# Side-chain recognition between a minibinder and an Emticicia immunity protein

The target is an Immunity protein 30 domain-containing protein from an unclassified Emticicia, and the sequence may cover only one domain.

Target sequence: MNPQLNKESIINARQLTNDQDYQVFEEIAQLSNQGTLTIEDFDTICHGFYDDSEDFDFLSEGLSECLNRIMEGYPIETYVEKLVDAIEIFNDHAIMSYGFILSQWFIDEEKRTILSGLINRKSEETKEIFRRVLNEQIAFYNNYDGLGYMAGSANKLLQGIK

Starting binder, 64 residues: MTKAERRLFFDFRRAVDPASIYAFYLITDDGESPDEARELFRDALLGIVAKFLRDLDRARRRQR

In silico complex, binder last:
């Protein structure tokens, strides 16, 4: 675990109401750029996502890039497993953020099969969180005429959760 | 720029990514011709842009 990361500071700053809050996440980006974040830091970074943040896209883009860099050297299955296990950290203040991250993984049938296998090992309570995430993603895609394939892909994953 | 306007812009950008991924999938995995994939992508982008501009215009009128 990187000693420069502090979960409490991240949680307290994610509303992004002042310059000091932004500084917390800029320092995280610096650590990411230096290559010093590891898989042991994954969960701590996840605490930064916040759907009601004053600057949602700053958080979503910056933190997603940090997670991608942490997982660069790992098999895709390991990344998917970390994402599935992390959903409890996002519930219930970052469900839309989680859905956008997950969407990169359910367009492809092979990744959907890995996802459904991992999700189906979880408790019924956790499966319900995934169903809520996927229903919100389907609703988002249905606002756009050209995203029917994405809505279909999300629905295929949703139907695979039993 | 208001929080509502930033959210509209974020949603617009988040819609473009899956549209591009879908077009790429059509070319590489589904066997569609590049011309058909290009047309589907263009049509999706036009719809995404139209919705964004419409929503943004509505949001800005509420600010007057």
């Amino acid at each position: 675990m990187n000693p420069q990361l502090n979960k409490e500071s991240i949680i307290n700053a994610r509303q992004l109401t002042n310059d000091q809050d932004y500084q917390v996440f800029e320092e995280i980006a610096q650590l990411s750029n230096q290559g010093t974040l590891t898989i042991e830091d994954f969960d701590t970074i996840c605490h930064g996502f916040y759907d009601d943040s004053e600057d949602f896209d700053f958080l979503s883009e910056g933190l997603s890039e940090c997670l991608n860099r942490i997982m660069e050297g790992y098999p895709i299955e390991t990344y998917v497993e970390k994402l599935v296990d992390a959903i409890e950290i996002f519930n219930d203040h970052a469900i839309m953020s989680y859905g956008f991250i997950l969407s990169q993984w359910f367009i492809d049938e092979e990744k959907r099969t890995i996802l459904s296998g991992l999700i189906n090992r979880k408790s019924e309570e956790t499966k319900e969180i995934f169903r809520r995430v996927l229903n919100e993603q389907i609703a988002f895609y249905n606002n756009y005429d050209g995203l029917g394939y994405m809505a279909g892909s999300a629905n295929k994953l949703l139907q695979g959760i039993k | 720029m208001t929080k509502a306007e930033r959210r509209l812009f974020f949603d617009f950008r988040r819609a473009v990514d899956p549209a591009s991924i879908y077009a790429f999938y059509l070319i590489t995995d589904d066997g569609e011709s590049p011309d058909e994939a290009r047309e589907l992508f263009r049509d999706a982008l036009l719809g995404i842009v139209a919705k964004f501009l419409r929503d943004l215009d509505r949001a800005r009128r509420r600010q007057r």

The target site has an acidic edge (D51, D52, E54, D57 and E61) beside a largely nonpolar surface formed by F56, M96, F100, I107, F140, Y141, Y144, L147, Y149 and M150. The binder lays its first helix along this site, while A44, I48 and K51 of its second helix meet the target around N143 to G146.

All structures and outcomes described here are computed predictions, not laboratory measurements. Every mutation is in the binder, and each trial is compared with the current lead, initially the starting design.

## Trial 1: P18→L, I21→L

The calculation favors P18→L with I21→L, and the pair becomes the current lead. Binder L18 keeps proline's contacts with target Y141, L147 and M150 and adds F140. Binder L21 extends from target I107 to Q104. Leucine suits a helix better than proline or β-branched isoleucine, so backbone preference may contribute alongside packing.

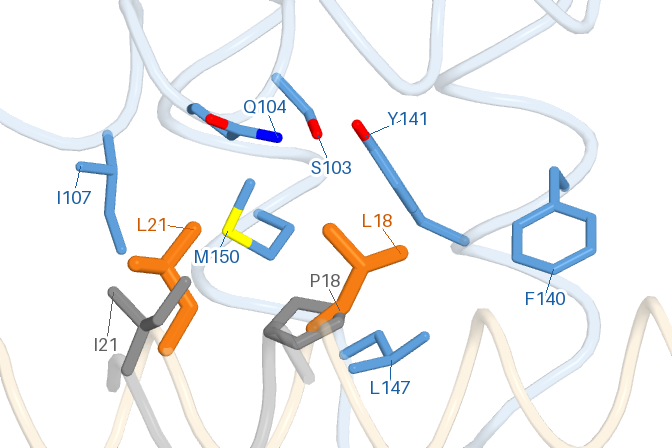
P18→L and I21→L, with old side chains in gray, new ones in orange, and target residues including Q104, I107, F140 and Y141 in blue. Dashes in these pictures mark polar contacts in a single prediction; the discussion ignores those that don't recur across predictions.

## Trial 2: D11→N, R14→L, A44→I

With D11→N, R14→L and A44→I, the design ranks lower. Binder N11 still rests on target F140 and I44 on G146, while L14 touches both F100 and F140, where arginine reached only F100. The contacts do not explain the decline, though losing a positive charge near an acidic edge may matter.

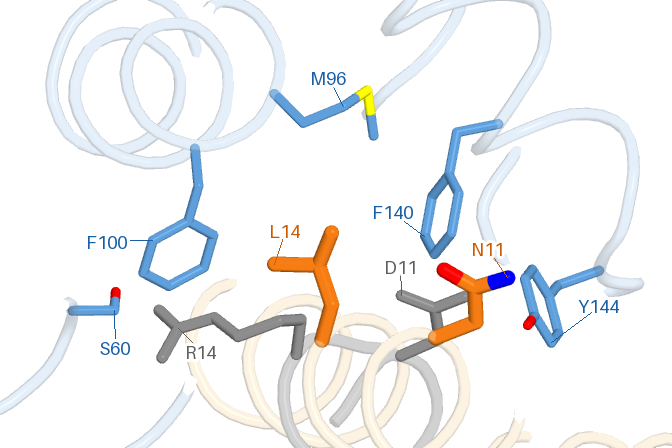
R14→L and D11→N beside target M96, F100, F140 and Y144.

## Trial 3: R7→W, R14→V

The combination of R7→W and R14→V is disfavored. Binder W7 trades a hydrogen bond to the backbone of target D51 for packing on F56, and V14 meets F100 and F140. Binder R6 switches its salt bridge from target E54 to D55. The added nonpolar contact perhaps fails to repay the removal of two arginines.

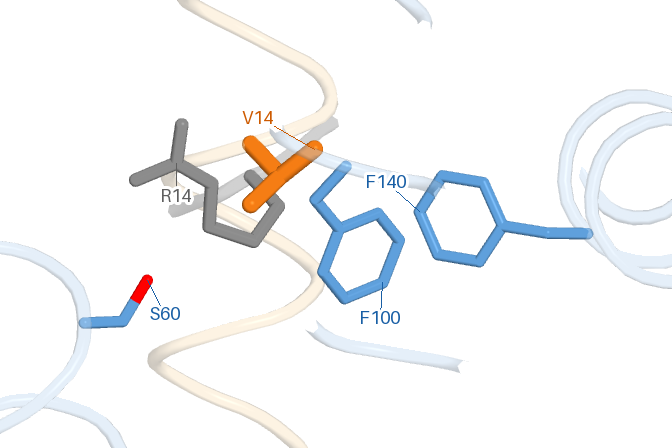
R14→V near target S60, F100 and F140.

## Trial 4: F10→R, R14→L, Y22→L

Together, F10→R, R14→L and Y22→L rank far higher and are carried forward. Binder F10 lay against target F56, D57, S60 and F100. Arginine keeps F56 but turns toward the acidic loop, hydrogen-bonding to the D51 backbone and forming a salt bridge with D52. Binder L14 now spans target F56, M96, F100 and F140, and L22 adds M150 to its Y149 contact.

R14→L also appeared in the disfavored trial 2, so context seems to matter. Arginine at 10 may supply charge where it is useful while leaving room for leucine on the nonpolar patch.

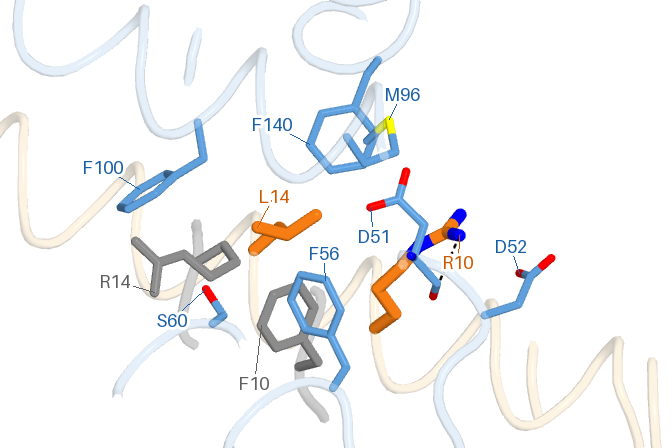
F10→R and R14→L among target D51, D52, F56, M96, F100 and F140.

## Trial 5: R10→A, L22→A, Y25→W

R10→A, L22→A and Y25→W leave the design ranked lower. Binder A10 touches only target D57, giving up the polar contacts with D51 and D52, and L14 loses M96 and F140. Binder A22 retains its partners. W25 still lies against target I107, D108 and Y149 but lacks tyrosine's hydrogen bond to D108. Losses at either end of the helix could be responsible.

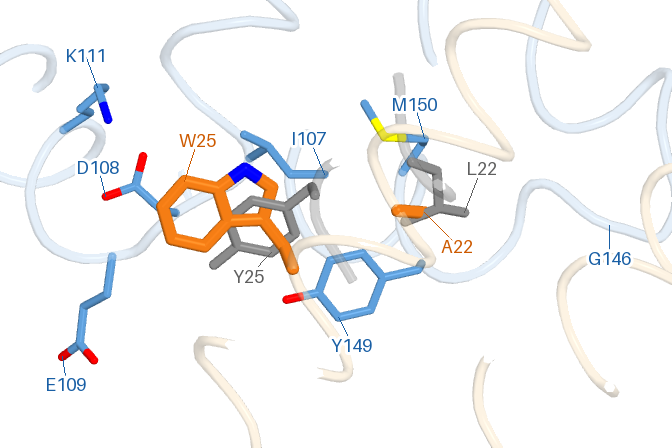
Y25→W and L22→A near target I107, D108, Y149 and M150.

## Trial 6: R10→D, L21→I, I48→W

The calculation strongly disfavors R10→D, L21→I and I48→W. Binder D10 only grazes target F56, and D17 now sits near the like charges of target D57 and E61. Binder I21 gains target F100 but loses S103 and I107. W48 adds contacts with target D145 and L147, including a hydrogen bond to the D145 backbone, yet repulsion at the acidic edge plausibly outweighs them.

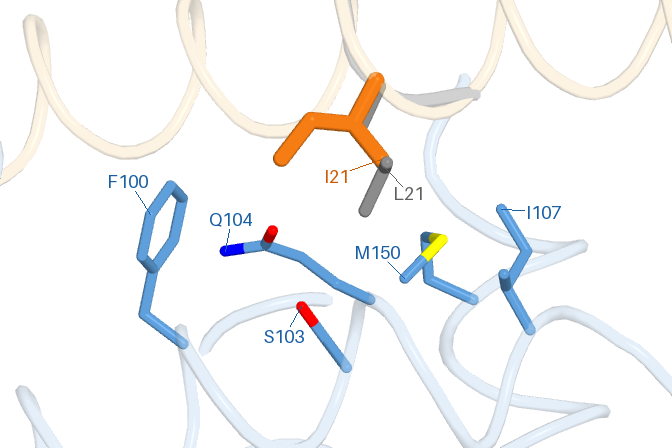
L21→I beside target F100, S103, Q104 and I107.

## Trial 7: R6→F, D11→E, L18→F

A lower rank follows R6→F, D11→E and L18→F. Binder F6 has no lasting partner, whereas arginine lay against target E54, and E11 stays on F140. The bulkier F18 adds target S103, but binder L21 loses I107, and the salt bridges from binder R7 to D52 and R13 to E61 disappear. The ring may shift the helix, although the lost charge is an equally reasonable cause.

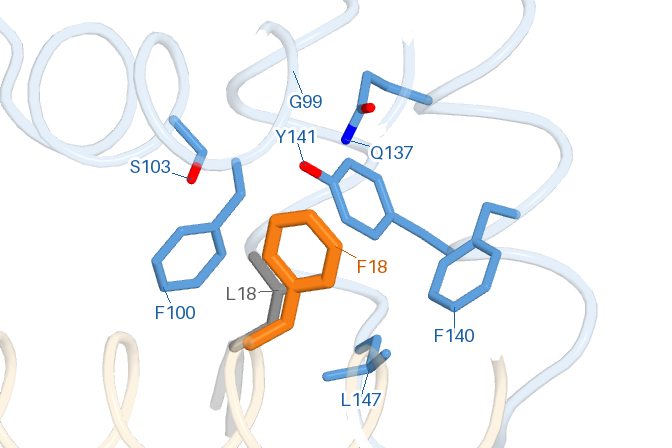
L18→F among target F100, S103, F140, Y141 and L147.

## Trial 8: R13→Y, D17→Q, Y25→H, D30→K

R13→Y, D17→Q, Y25→H and D30→K are favored, and all four enter the current lead. Binder Y13 replaces salt bridges to target D57 and E61 with a hydrogen bond to E61, and its packing extends to F56. Q17 stays on target F100 without aspartate's charge. H25 hydrogen-bonds to target Y149 instead of D108, and K30 brushes Y149.

Binder R10 loses its D52 salt bridge but gains M96, while R6 pairs with target E54. Removing two carboxylates probably suits this acidic target, but no single mutation can take the credit.

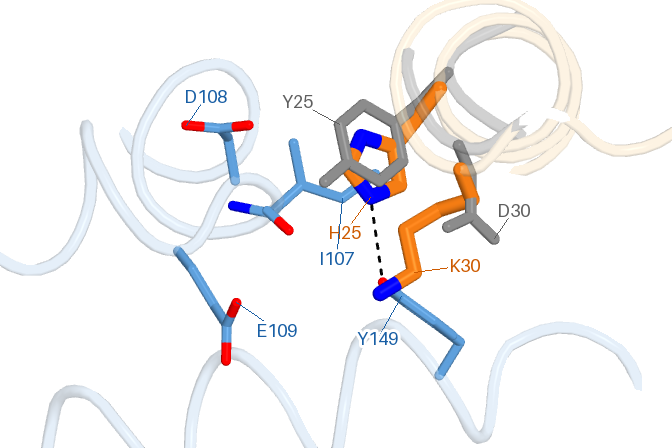
Y25→H and D30→K near target I107, D108, E109 and Y149.

## Trial 9: R7→A, D11→N, L18→G, S20→K

The rank is essentially unchanged by R7→A, D11→N, L18→G and S20→K, so the current lead stands. Binder positions 7 and 20 have no stable target contact before or after, and N11 stays on F140. More surprisingly, G18 gives up nearly all of leucine's packing on target F100, F140, Y141 and L147 without an evident net cost.

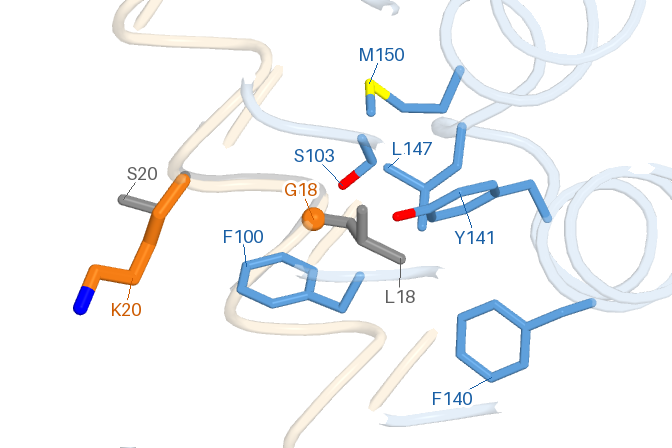
L18→G and S20→K with target F100, F140, Y141 and L147.

## Trial 10: D11→N, L18→A, T28→E, E32→M

D11→N, L18→A, T28→E and E32→M rank about level with the current lead. Binder A18 keeps target Y141 and L147 but no longer reaches F100 or F140. N11 retains F140, and positions 28 and 32 remain off the interface. Binder R10 regains its salt bridge to target D52, which might offset the reduced packing.

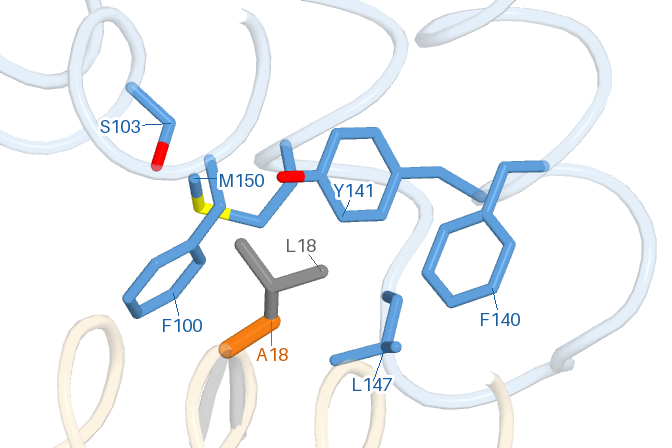
L18→A facing target F100, F140, Y141 and L147.

## Trial 11: D11→N, L18→G, A44→I

The calculation is largely indifferent to D11→N, L18→G and A44→I. Binder G18 again makes only glancing contact, and N11 keeps target F140. I44 settles against target G146 and L147, where alanine only skimmed G146. This could compensate for the missing leucine, or neither position may matter much.

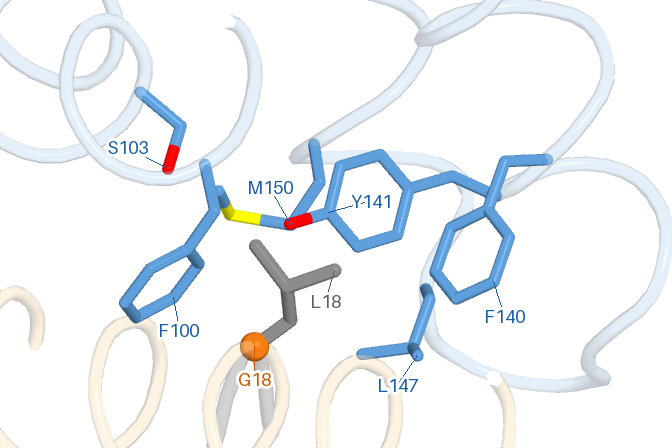
L18→G opposite target F100, Y141, L147 and M150.

## Trial 12: R10→F, L14→M, L22→T

R10→F, L14→M and L22→T are disfavored. Binder F10 contacts target F56 and D57 but leaves D51 and M96. M14 also misses M96, and Y13 loses F56, while T22 keeps Y149. The result is consistent with R10 and L14 jointly covering the patch around M96, though threonine's weaker helix preference could also contribute.

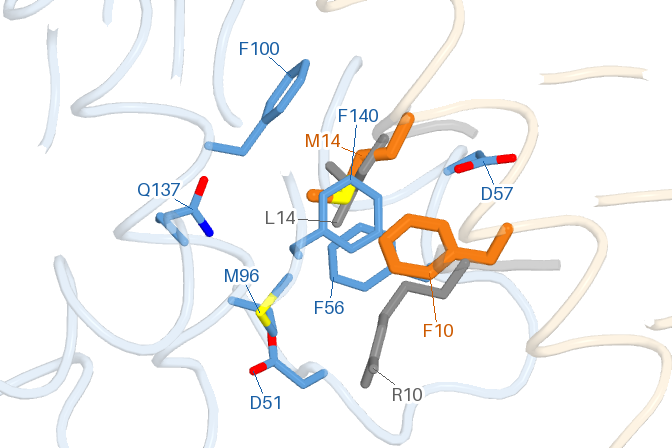
L14→M and R10→F near target D51, F56, D57, M96 and F100.

## Trial 13: D11→N, A44→I

On their own, D11→N and A44→I make no appreciable difference to the rank. Binder N11 stays on target F140, and I44 gains packing on G146 and L147. This design differs from trial 11 only in keeping L18, so that leucine appears dispensable here. The result also casts suspicion on R14→L in trial 2, although the background was different.

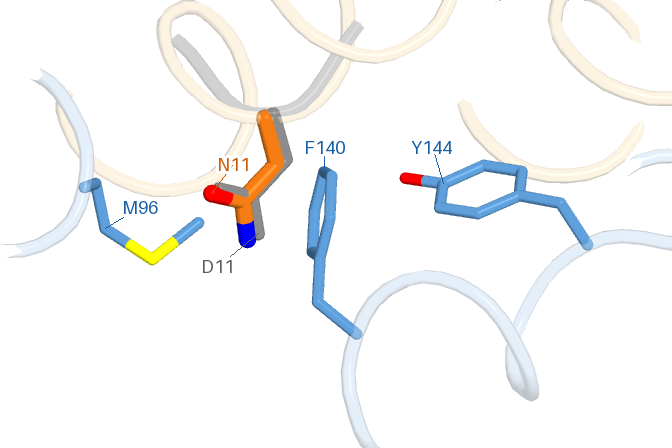
D11→N beside target M96, F140 and Y144.

## Trial 14: L18→G, L53→E, R58→A

With L18→G, L53→E and R58→A, the design ranks much as before. Binder positions 53 and 58 form no persistent target contacts, and G18 again sheds most of leucine's packing. Since position 44 is still alanine, the tolerance for glycine does not depend on I44.

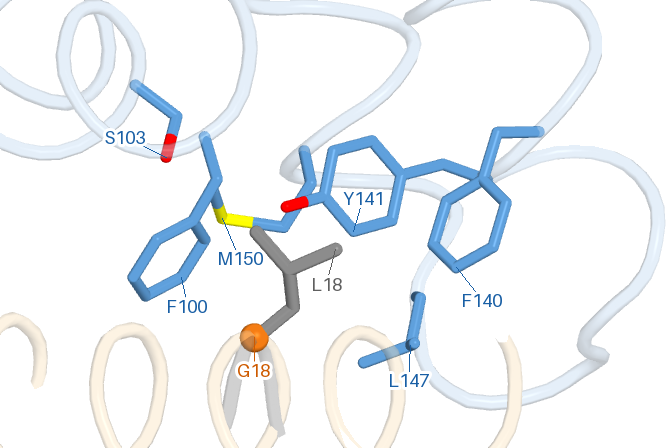
L18→G with target F100, F140, Y141 and L147.

## Trial 15: R10→E, Y13→F, L14→G, L18→V

The design carrying R10→E, Y13→F, L14→G and L18→V ranks far lower. Binder E10 keeps only target F56. F13, lacking a hydroxyl, loses the hydrogen bond to E61 and scarcely meets D57, while G14 all but vacates the nonpolar patch. V18 remains packed on target F100, Y141 and L147 and adds M150, so the damage more likely lies at positions 10, 13 and 14.

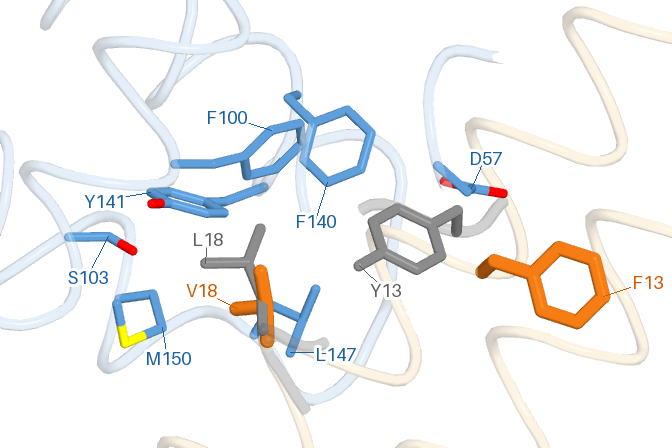
L18→V and Y13→F with target D57, F100, Y141, L147 and M150.

## Trial 16: R6→A, R10→Q, L21→N

R6→A, R10→Q and L21→N are heavily disfavored by the calculation. Binder A6 loses the salt bridge to target E54, and Q10 holds F56 but not D51 or M96. Polar N21 makes only faint contact with target F100, Q104 and I107. Charge pairing and nonpolar packing weaken together, so their costs cannot be separated.

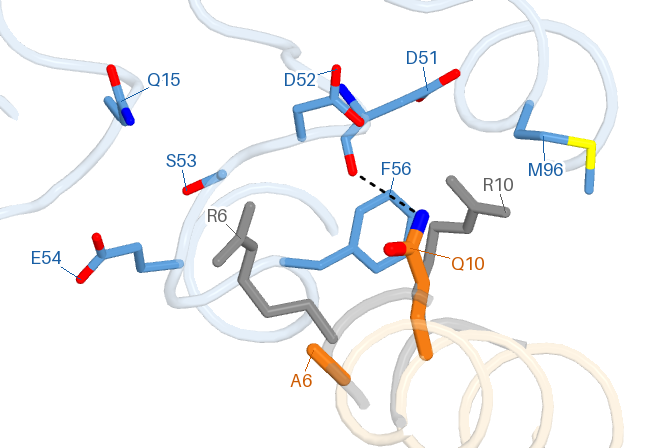
R10→Q and R6→A near target D51, D52, E54, F56 and M96.

## Trial 17: R10→E, Y13→H, K51→M

R10→E, Y13→H and K51→M send the design far down the ranking. Binder E10 hydrogen-bonds to the backbone of target F56 but loses D51 and M96. H13 hydrogen-bonds to D57 while giving up F56 and E61, and binder M51 keeps target Y144 but not N143. The new hydrogen bonds apparently cannot make up for lost packing and a carboxylate beside the acidic loop.

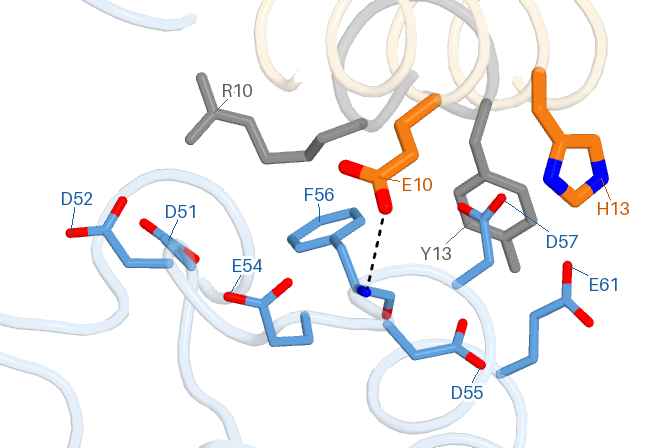
R10→E and Y13→H among target D51, D52, F56, D57 and E61.

## The final design

The best design is that of trial 8, which also carries the mutations of trials 1 and 4. It ranks far higher than the start, and its interface is predicted with confidence.

Final sequence: MTKAERRLFRDFYLAVQLASLLAFHLITDKGESPDEARELFRDALLGIVAKFLRDLDRARRRQR

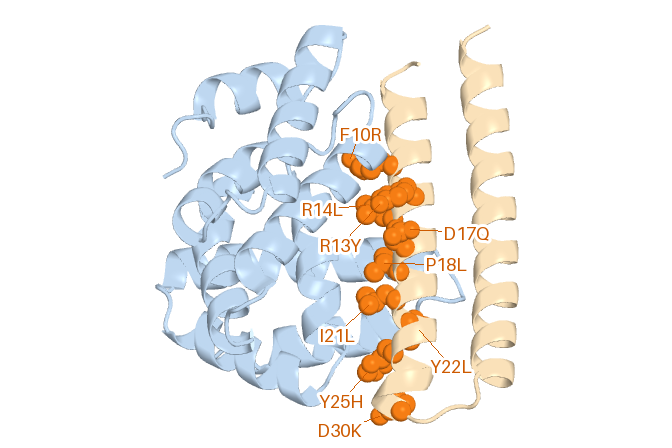
The final complex, with the target in pale blue, the binder in pale orange, and side chains that differ from the start as orange spheres.

## What this target wants from a binder

The predictions favor positive charge toward the acidic edge and leucines along the nonpolar surface, although mutations were always tested in groups. The most consistent signal is binder R10, whose long side chain meets target D51, F56 and M96. Every design replacing it ranks lower, and far lower when the replacement is acidic or glutamine. Binder R6 adds a salt bridge to target E54.

In the center, the calculation favors binder L14 on target F56, M96, F100 and F140, provided R10 accompanies it. It also favors Y13, which combines ring packing with a hydrogen bond to target E61, and neutral Q17 on F100. Farther along, the preferred set is binder L21 against target S103, Q104 and I107, with L22 and H25 against Y149.

Binder position 18 tolerates glycine or alanine despite leucine's extensive contacts, and the changes at 11 and 44 matter little in the final background. The predictions argue against acids at position 10, stripping arginines from the acidic edge without compensation, removing the side chain at 14, and isoleucine or asparagine at 21.